Mutating a nanobody against a Succinimonas ATP-binding protein

The target was an ATP-binding protein from Succinimonas, or possibly one domain of it: MIVEKEFNSDIESLNDIQDFISQTAKNCDIPENIILRLNICTDEIVSNIIKFSEARTLSLKFVSGDDGRSFCSISYIDNGKPFNPVTEAKELDTSVPLEDREEGGMGVFIVKKMTKSVTYERDGNLNIFTISI

The starting nanobody, numbered sequentially along its chain, was: QVQLQESGGGLVQAGGSLRLSCAASGTIFVINPNGWYRQAPGKERELVASIYGRNRTNYADSVKGRFTISRDNAKNTVYLQMNSLKPEDTAVYYCAVLVFALDPDLPDDKYWGQGTQVTVSS

Modelled complex:
Amino acid sequence: MIVEKEFNSDIESLNDIQDFISQTAKNCDIPENIILRLNICTDEIVSNIIKFSEARTLSLKFVSGDDGRSFCSISYIDNGKPFNPVTEAKELDTSVPLEDREEGGMGVFIVKKMTKSVTYERDGNLNIFTISI
Amino acid sequence: QVQLQESGGGLVQAGGSLRLSCAASGTIFVINPNGWYRQAPGKERELVASIYGRNRTNYADSVKGRFTISRDNAKNTVYLQMNSLKPEDTAVYYCAVLVFALDPDLPDDKYWGQGTQVTVSS
């Protein structure tokens, strides 16, 4: 199943984005704990897009029914300036304890740990960031 | 590993208010979803409210507008403010936390408190 929806890229849309993910995942019989992982990851990813890519719109593409190795994938597609939240992460400075690192670095670290894969692609004027769980 | 201690239950008249607290001990994680569940006699345990992510909340329809869940991350404590209480709210209230395995192929763990009794008299 493939479901796609466009939103304004602003903080006021964040709850609507997460409601979309939750309802779509429930309709695909995805377990509650995985839905919660998706929403935690989405909160961090979308907040970074709003803060740093300066996009006007943000589209989410939800894909379910993978090869049995993943529950789903979500692509976050925005029309802002190039921004890869993975390459902006600072979470792996081993000279600083994890709890003392910058909050933005913590968020990307969590996304990497809670997902099976993350990828980033710039295609024309679009950023395409994809997670698979 | 994670221990949860509820407090704030008790006897209250209908229309009154109570505030439940759930203090967590051990390593507590800002990202872990916390929730309040309740179980009335002869009924199944049901979700009352949950808080997760960047303060995203969810409520059972029966408590919307009357109950408010909140989190104090510095104290590792989650609260449930219960207003306009009804006799139907009488139940044992349980705090729960979902601890994510930082590997999507491993099971997440759910921890429960011992419960606190809330009794609403008419």

Every structure and binding outcome here was predicted by modelling, and none was measured.

Step 1 made four mutations in the binder's CDR3 loop: leucine 98 to isoleucine, leucine 102 to glutamine, aspartate 105 to leucine and aspartate 108 to glutamate. The leucines had touched target Asn33 and Lys113, while the aspartates had formed salt bridges with target Lys116 and Arg37. The set was predicted to be deleterious and was dropped. No reliable pose emerged; disturbed charge pairing was a possible cause, but no single mutation could be blamed.

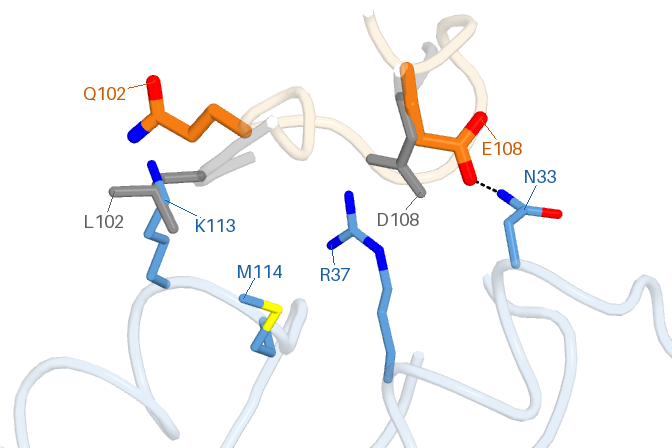
Aspartate 108 to glutamate and leucine 102 to glutamine, with old side chains gray, new ones orange, and target Asn33, Arg37 and Lys113 blue. Here and below, any dashes link polar atoms that lie close in one sampled model; the text goes by what most predictions agree on, which may be fewer bonds.

Step 2 changed arginine 54 to aspartate in CDR2, where the arginine had paired with target Asp43 and Glu44. The variant scored far below the starting design and could not be placed with confidence. An acid facing two other acids was probably repelled.

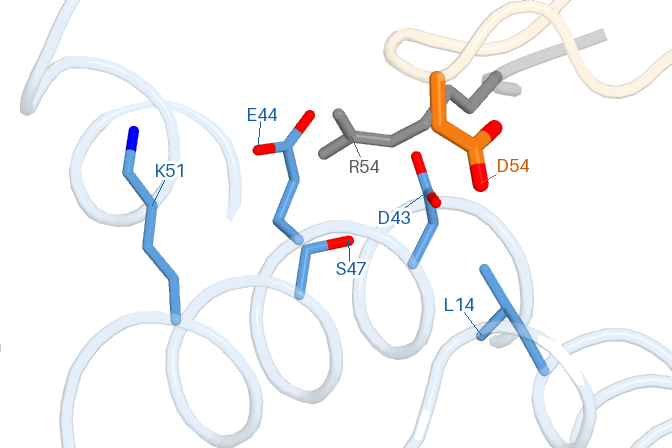
Arginine 54 to aspartate, beside target Asp43 and Glu44.

Step 3 combined isoleucine 31 to threonine in CDR1 with aspartate 108 to threonine. Ile31 had rested against target Ile40 and Ile110, and Asp108 had bonded to target Asn33 and Arg37. The predicted effect was negative, so the starting design remained the running best. The pose was uncertain, but reduced hydrophobic contact or the missing charge could each have contributed.

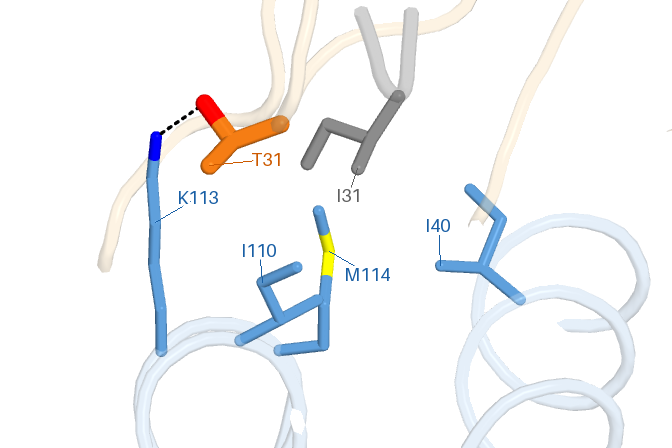
Isoleucine 31 to threonine, near target Ile40 and Ile110.

Step 4 changed proline 104 to valine and aspartate 109 to glutamate in CDR3. Pro104 had lain against target Thr115 and Lys116, whereas Asp109 had no stable partner. The result was a predicted gain, and this became the running best. Val104 kept both contacts and added target Met114, while Glu109 remained unengaged. The extra hydrophobic contact was the likelier cause, although neither mutation was tested alone.

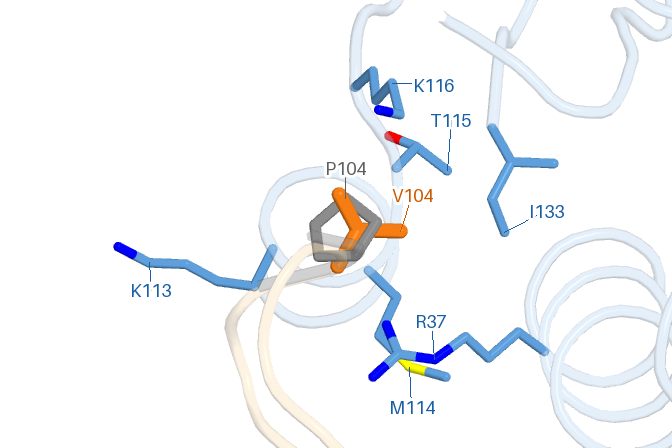
Proline 104 to valine, with target Met114, Thr115 and Lys116.

Step 5 changed leucine 102 to isoleucine and leucine 106 to isoleucine. The first had contacted target Lys113, and the second had only grazed target Arg37. The pair was predicted to diminish binding and was discarded. Ile102 still met Lys113, and Ile106 made no lasting contact. In CDR2, binder Arg54 and Arg56 lost salt bridges to target Asp43 and Asp19, a distant effect that the local contacts did not explain.

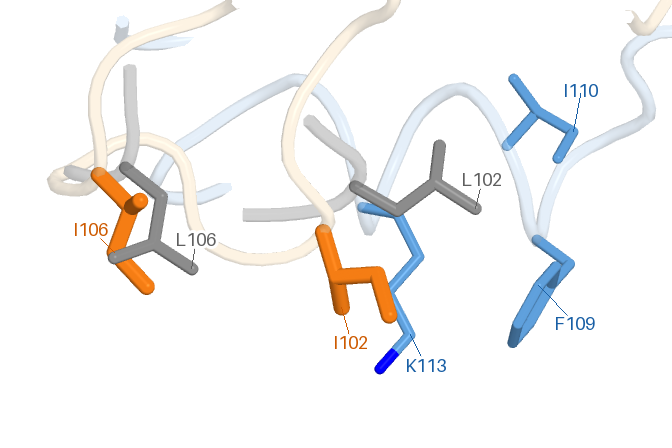
Leucines 102 and 106 to isoleucine, with target Ile110 and Lys113.

Step 6 changed arginine 56 to glutamate. The arginine had lain along target Gln18 and paired with target Asp19. A large predicted loss followed, with no dependable pose. Reversing the charge probably turned attraction to this acidic surface into repulsion.

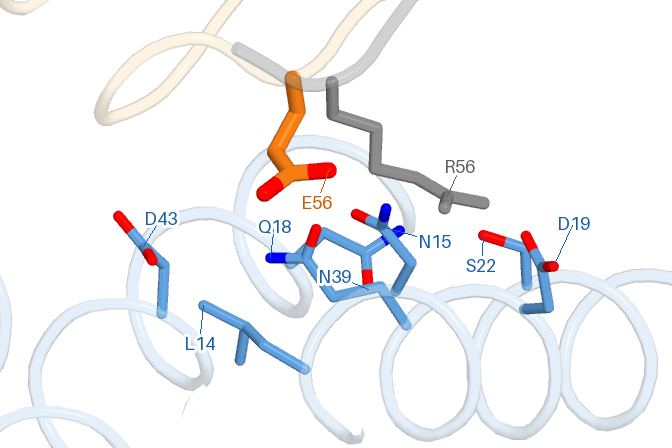
Arginine 56 to glutamate, near target Gln18 and Asp19.

Step 7 changed tyrosine 52 to glutamine and arginine 54 to histidine in CDR2. Tyr52 had covered target Leu36, Asn39 and Ile40, and Arg54 had bonded to target Asp43, Glu44 and Ser47. The pair was predicted to be neutral and was not kept. Gln52 still touched Leu36 and Ile40 and hydrogen bonded to the Leu36 backbone, while His54 merely brushed target Glu103. The salt bridges at position 54 thus appeared dispensable, unless the glutamine compensated for them.

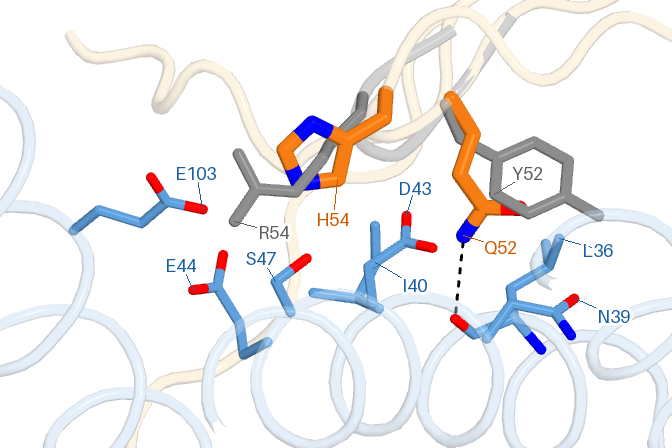
Tyrosine 52 to glutamine and arginine 54 to histidine, with target Leu36, Ile40 and Asp43.

Step 8 changed phenylalanine 100 to isoleucine in CDR3, where the ring had nestled among target Leu36, Arg37, Ile40 and Met114. The variant scored about level with the running best, which was retained. Ile100 touched only Ile40 and Met114, suggesting that a smaller hydrophobic group could suffice if it reached those two.

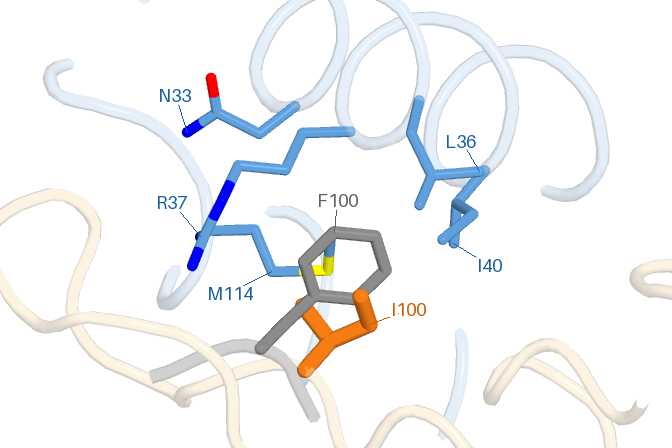
Phenylalanine 100 to isoleucine, among target Leu36, Arg37, Ile40 and Met114.

Step 9 changed phenylalanine 100 to tryptophan at that same patch, together with leucine 102 to methionine beside target Lys113. The predicted effect was strongly negative, and no pose could be trusted. The larger ring may have crowded the patch, but the methionine's role could not be separated.

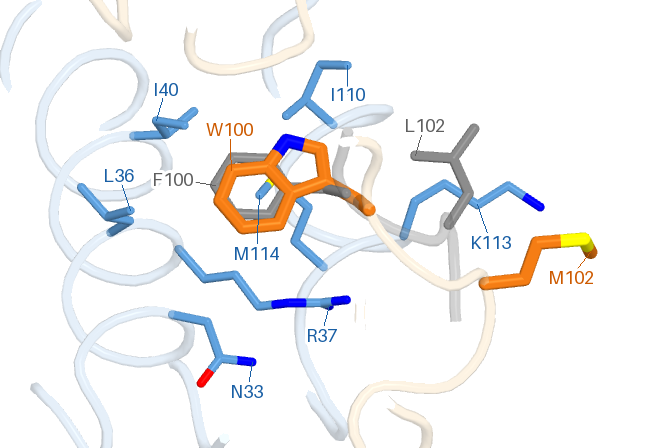
Phenylalanine 100 to tryptophan and leucine 102 to methionine, with target Ile40, Lys113 and Met114.

Step 10 repeated phenylalanine 100 to isoleucine and added leucine 98 to phenylalanine, replacing a residue that had leaned on target Asn33. This design scored far below the running best and had no reliable pose. Because Ile100 alone had been neutral, suspicion fell on Phe98, which was perhaps too bulky, at least in this combination.

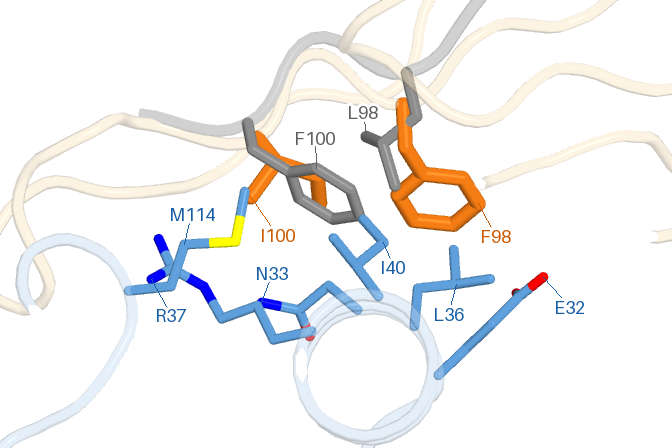
Phenylalanine 100 to isoleucine and leucine 98 to phenylalanine, with target Asn33, Leu36 and Ile40.

Step 11 changed valine 30 to arginine in CDR1, where the valine had scarcely reached target Glu103. The mutation was predicted to be beneficial and was carried forward. Arg30 settled against Glu103, probably helped by its length and opposite charge, although no salt bridge was seen.

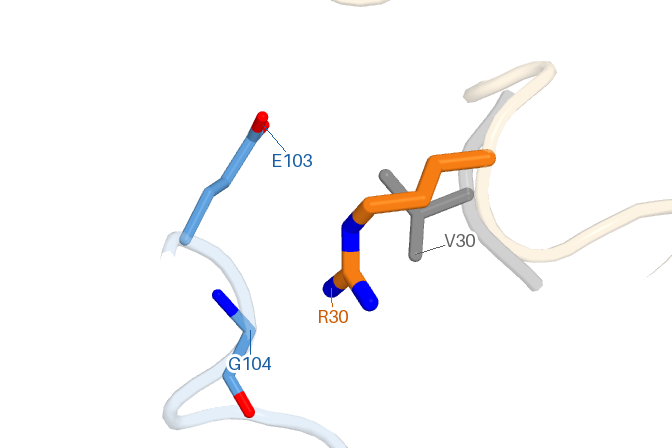
Valine 30 to arginine, beside target Glu103 and Gly104.

Step 12 changed arginine 56 to phenylalanine and phenylalanine 100 to leucine. Arg56 had engaged target Asn15, Gln18 and Asp19, and Phe100 had occupied the patch around target Ile40. The pair was predicted to diminish binding sharply and was rejected. Phe56 retained only Gln18, and Leu100 only target Met114. New contacts from CDR1 apparently could not offset the loss of polar bonds at one site and packing at the other.

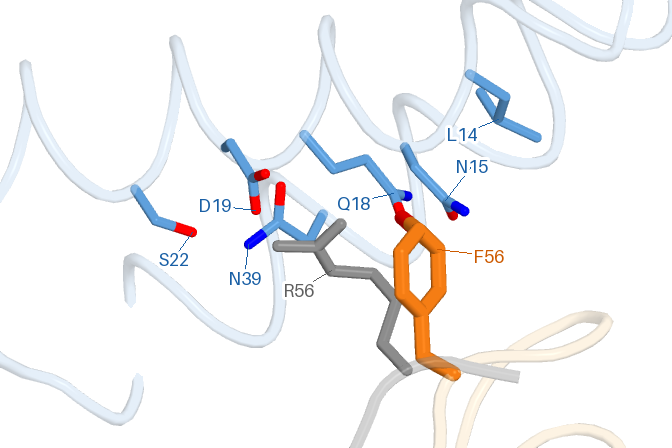
Arginine 56 to phenylalanine, with target Asn15, Gln18 and Asp19.

Step 13 changed isoleucine 31 to proline and proline 33 to valine in CDR1, and leucine 102 to aspartate and aspartate 103 to glycine in CDR3. The first three had touched target Ile110, Leu36 and Lys113, respectively, while Asp103 had skimmed target Arg37 and Lys113. Together they were predicted to boost binding, and all four were kept.

Pro31 now met the target's Ile40, Leu98 and Met114, while Val33 and Asp102 kept their predecessors' partners. Gly103 hydrogen bonded through its backbone to target Arg37 and the Lys113 backbone, although binder Arg30 left target Glu103. Glycine's flexibility may have let the loop sit closer, but the credit belonged to the group.

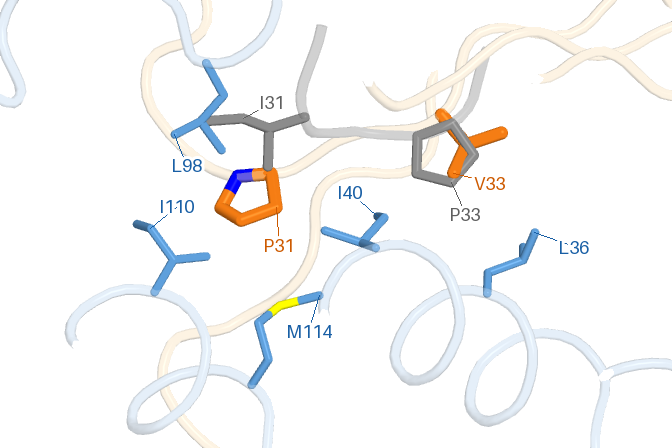
Isoleucine 31 to proline and proline 33 to valine, with target Leu36, Ile40, Leu98 and Met114.

Step 14 changed arginine 54 to histidine and arginine 56 to isoleucine. Arg54 had engaged target Asp43, Ser47 and Glu103, and Arg56 had engaged target Asn15, Gln18 and Asp19. The outcome was a predicted loss, leaving the running best unchanged. His54 found no steady partner, and Ile56 lay against Asp43 without complementing its charge. Since histidine had been tolerated in step 7, losing Arg56 was the likelier cause, though the background differed.

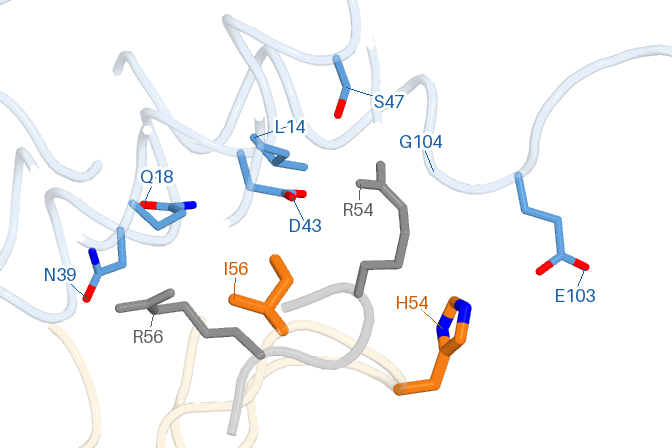
Arginine 56 to isoleucine and arginine 54 to histidine, with target Gln18, Asp43 and Ser47.

Step 15 changed glycine 53 to phenylalanine and arginine 54 to tyrosine in CDR2. Gly53 had hardly touched target Asp43, with which Arg54 had formed a salt bridge. The variant scored above the running best and replaced it. Phe53 covered target Ile40, Met106 and Ile110, while Tyr54 contacted Ile40 and Met106 and hydrogen bonded to Asp43. Binder Arg56 moved its salt bridge from target Asp19 to Asp43. The two rings probably buried more hydrophobic surface while leaving that acid with polar partners.

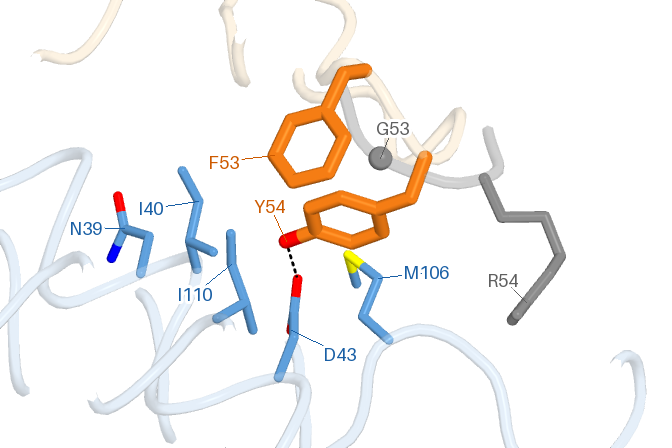
Arginine 54 to tyrosine and glycine 53 to phenylalanine, with the old binder laid onto the new pose near target Ile40, Asp43, Met106 and Ile110.

Step 16 changed tyrosine 54 to arginine, phenylalanine 100 to asparagine, alanine 101 to isoleucine and glycine 103 to arginine. Both rings had contacted target Ile40 and nearby residues, and the backbones of Ala101 and Gly103 had bonded to target Arg37. The set was predicted to be highly deleterious and was dropped. The binder shifted: Arg54 paired with target Asp43 and Glu103, Ile101 touched target Met114, and Asn100 and Arg103 made backbone hydrogen bonds to target Lys113. These contacts seemed a poor exchange for the aromatic packing and the bonds to Arg37.

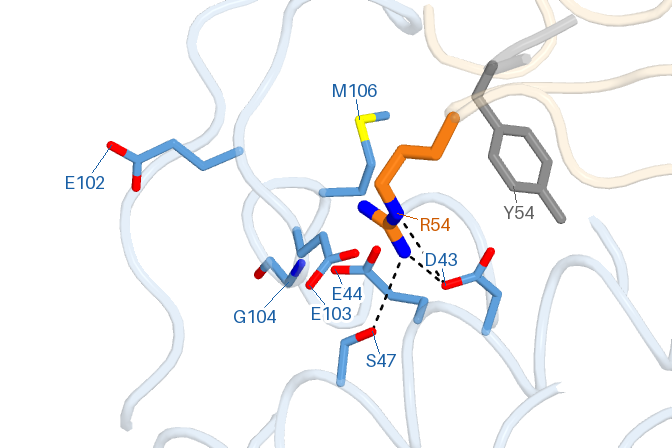
Tyrosine 54 to arginine, near target Asp43, Glu103 and Met106.

Step 17 changed proline 31 to alanine and phenylalanine 100 to leucine. Both old residues had touched target Met114, and Phe100 had also met target Leu36, Arg37 and Ile40. The predicted loss was large. Ala31 made no stable contact, Leu100 kept only Arg37 and Met114, and binder Tyr54 lost its Ile40 contact and its hydrogen bond to target Asp43. Shrinking both side chains probably loosened the hydrophobic centre.

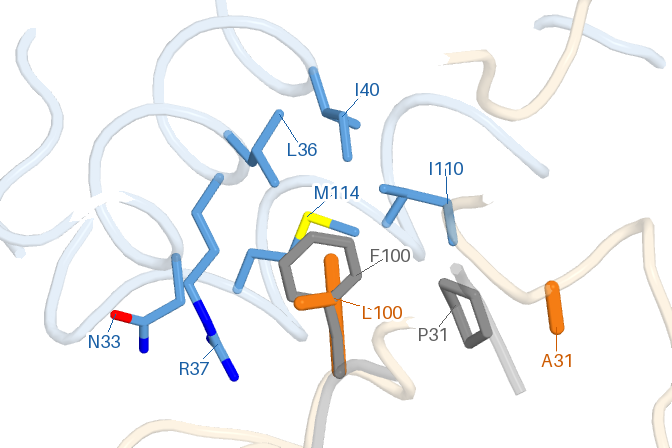
Phenylalanine 100 to leucine and proline 31 to alanine, with target Leu36, Ile40 and Met114.

The best design overall came from step 15 and also carried the mutations of steps 4, 11 and 13. It showed a large predicted gain over the start, with a confidently modelled interface. Its sequence was: QVQLQESGGGLVQAGGSLRLSCAASGTIFRPNVNGWYRQAPGKERELVASIYFYNRTNYADSVKGRFTISRDNAKNTVYLQMNSLKPEDTAVYYCAVLVFADGVDLPDEKYWGQGTQVTVSS

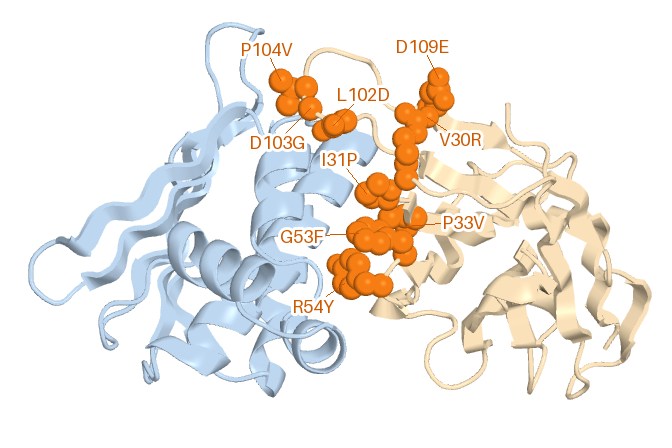
The final complex, with the target pale blue, the binder pale orange and side chains that differ from the start as orange spheres.

The predictions favored a binder that covered the target's hydrophobic Leu36, Ile40, Met106, Ile110 and Met114. Aromatic residues at binder positions 52, 53, 54 and 100 did most of this, assisted by Pro31. Isoleucine was tolerated at 100, whereas leucine missed Ile40 in both designs that contained it, each alongside another mutation.

Around that centre, the predictions favored complementary charges: binder Arg56 facing target Asp19 or Asp43, binder Asp108 facing target Asn33 and Arg37, and binder Lys110, with framework Tyr37, facing target Glu32. Arginine at binder position 30 gave a predicted gain, although its contact did not persist. In the favored CDR3, small Ala101 and Gly103 offered their backbones to target Arg37, and Val104 lay against target Thr115 and Lys116. The clearest thing to avoid was an acid at binder position 54 or 56. Combined mutations also argued, less directly, against removing Arg56, enlarging binder Leu98, or placing tryptophan, leucine or asparagine at 100.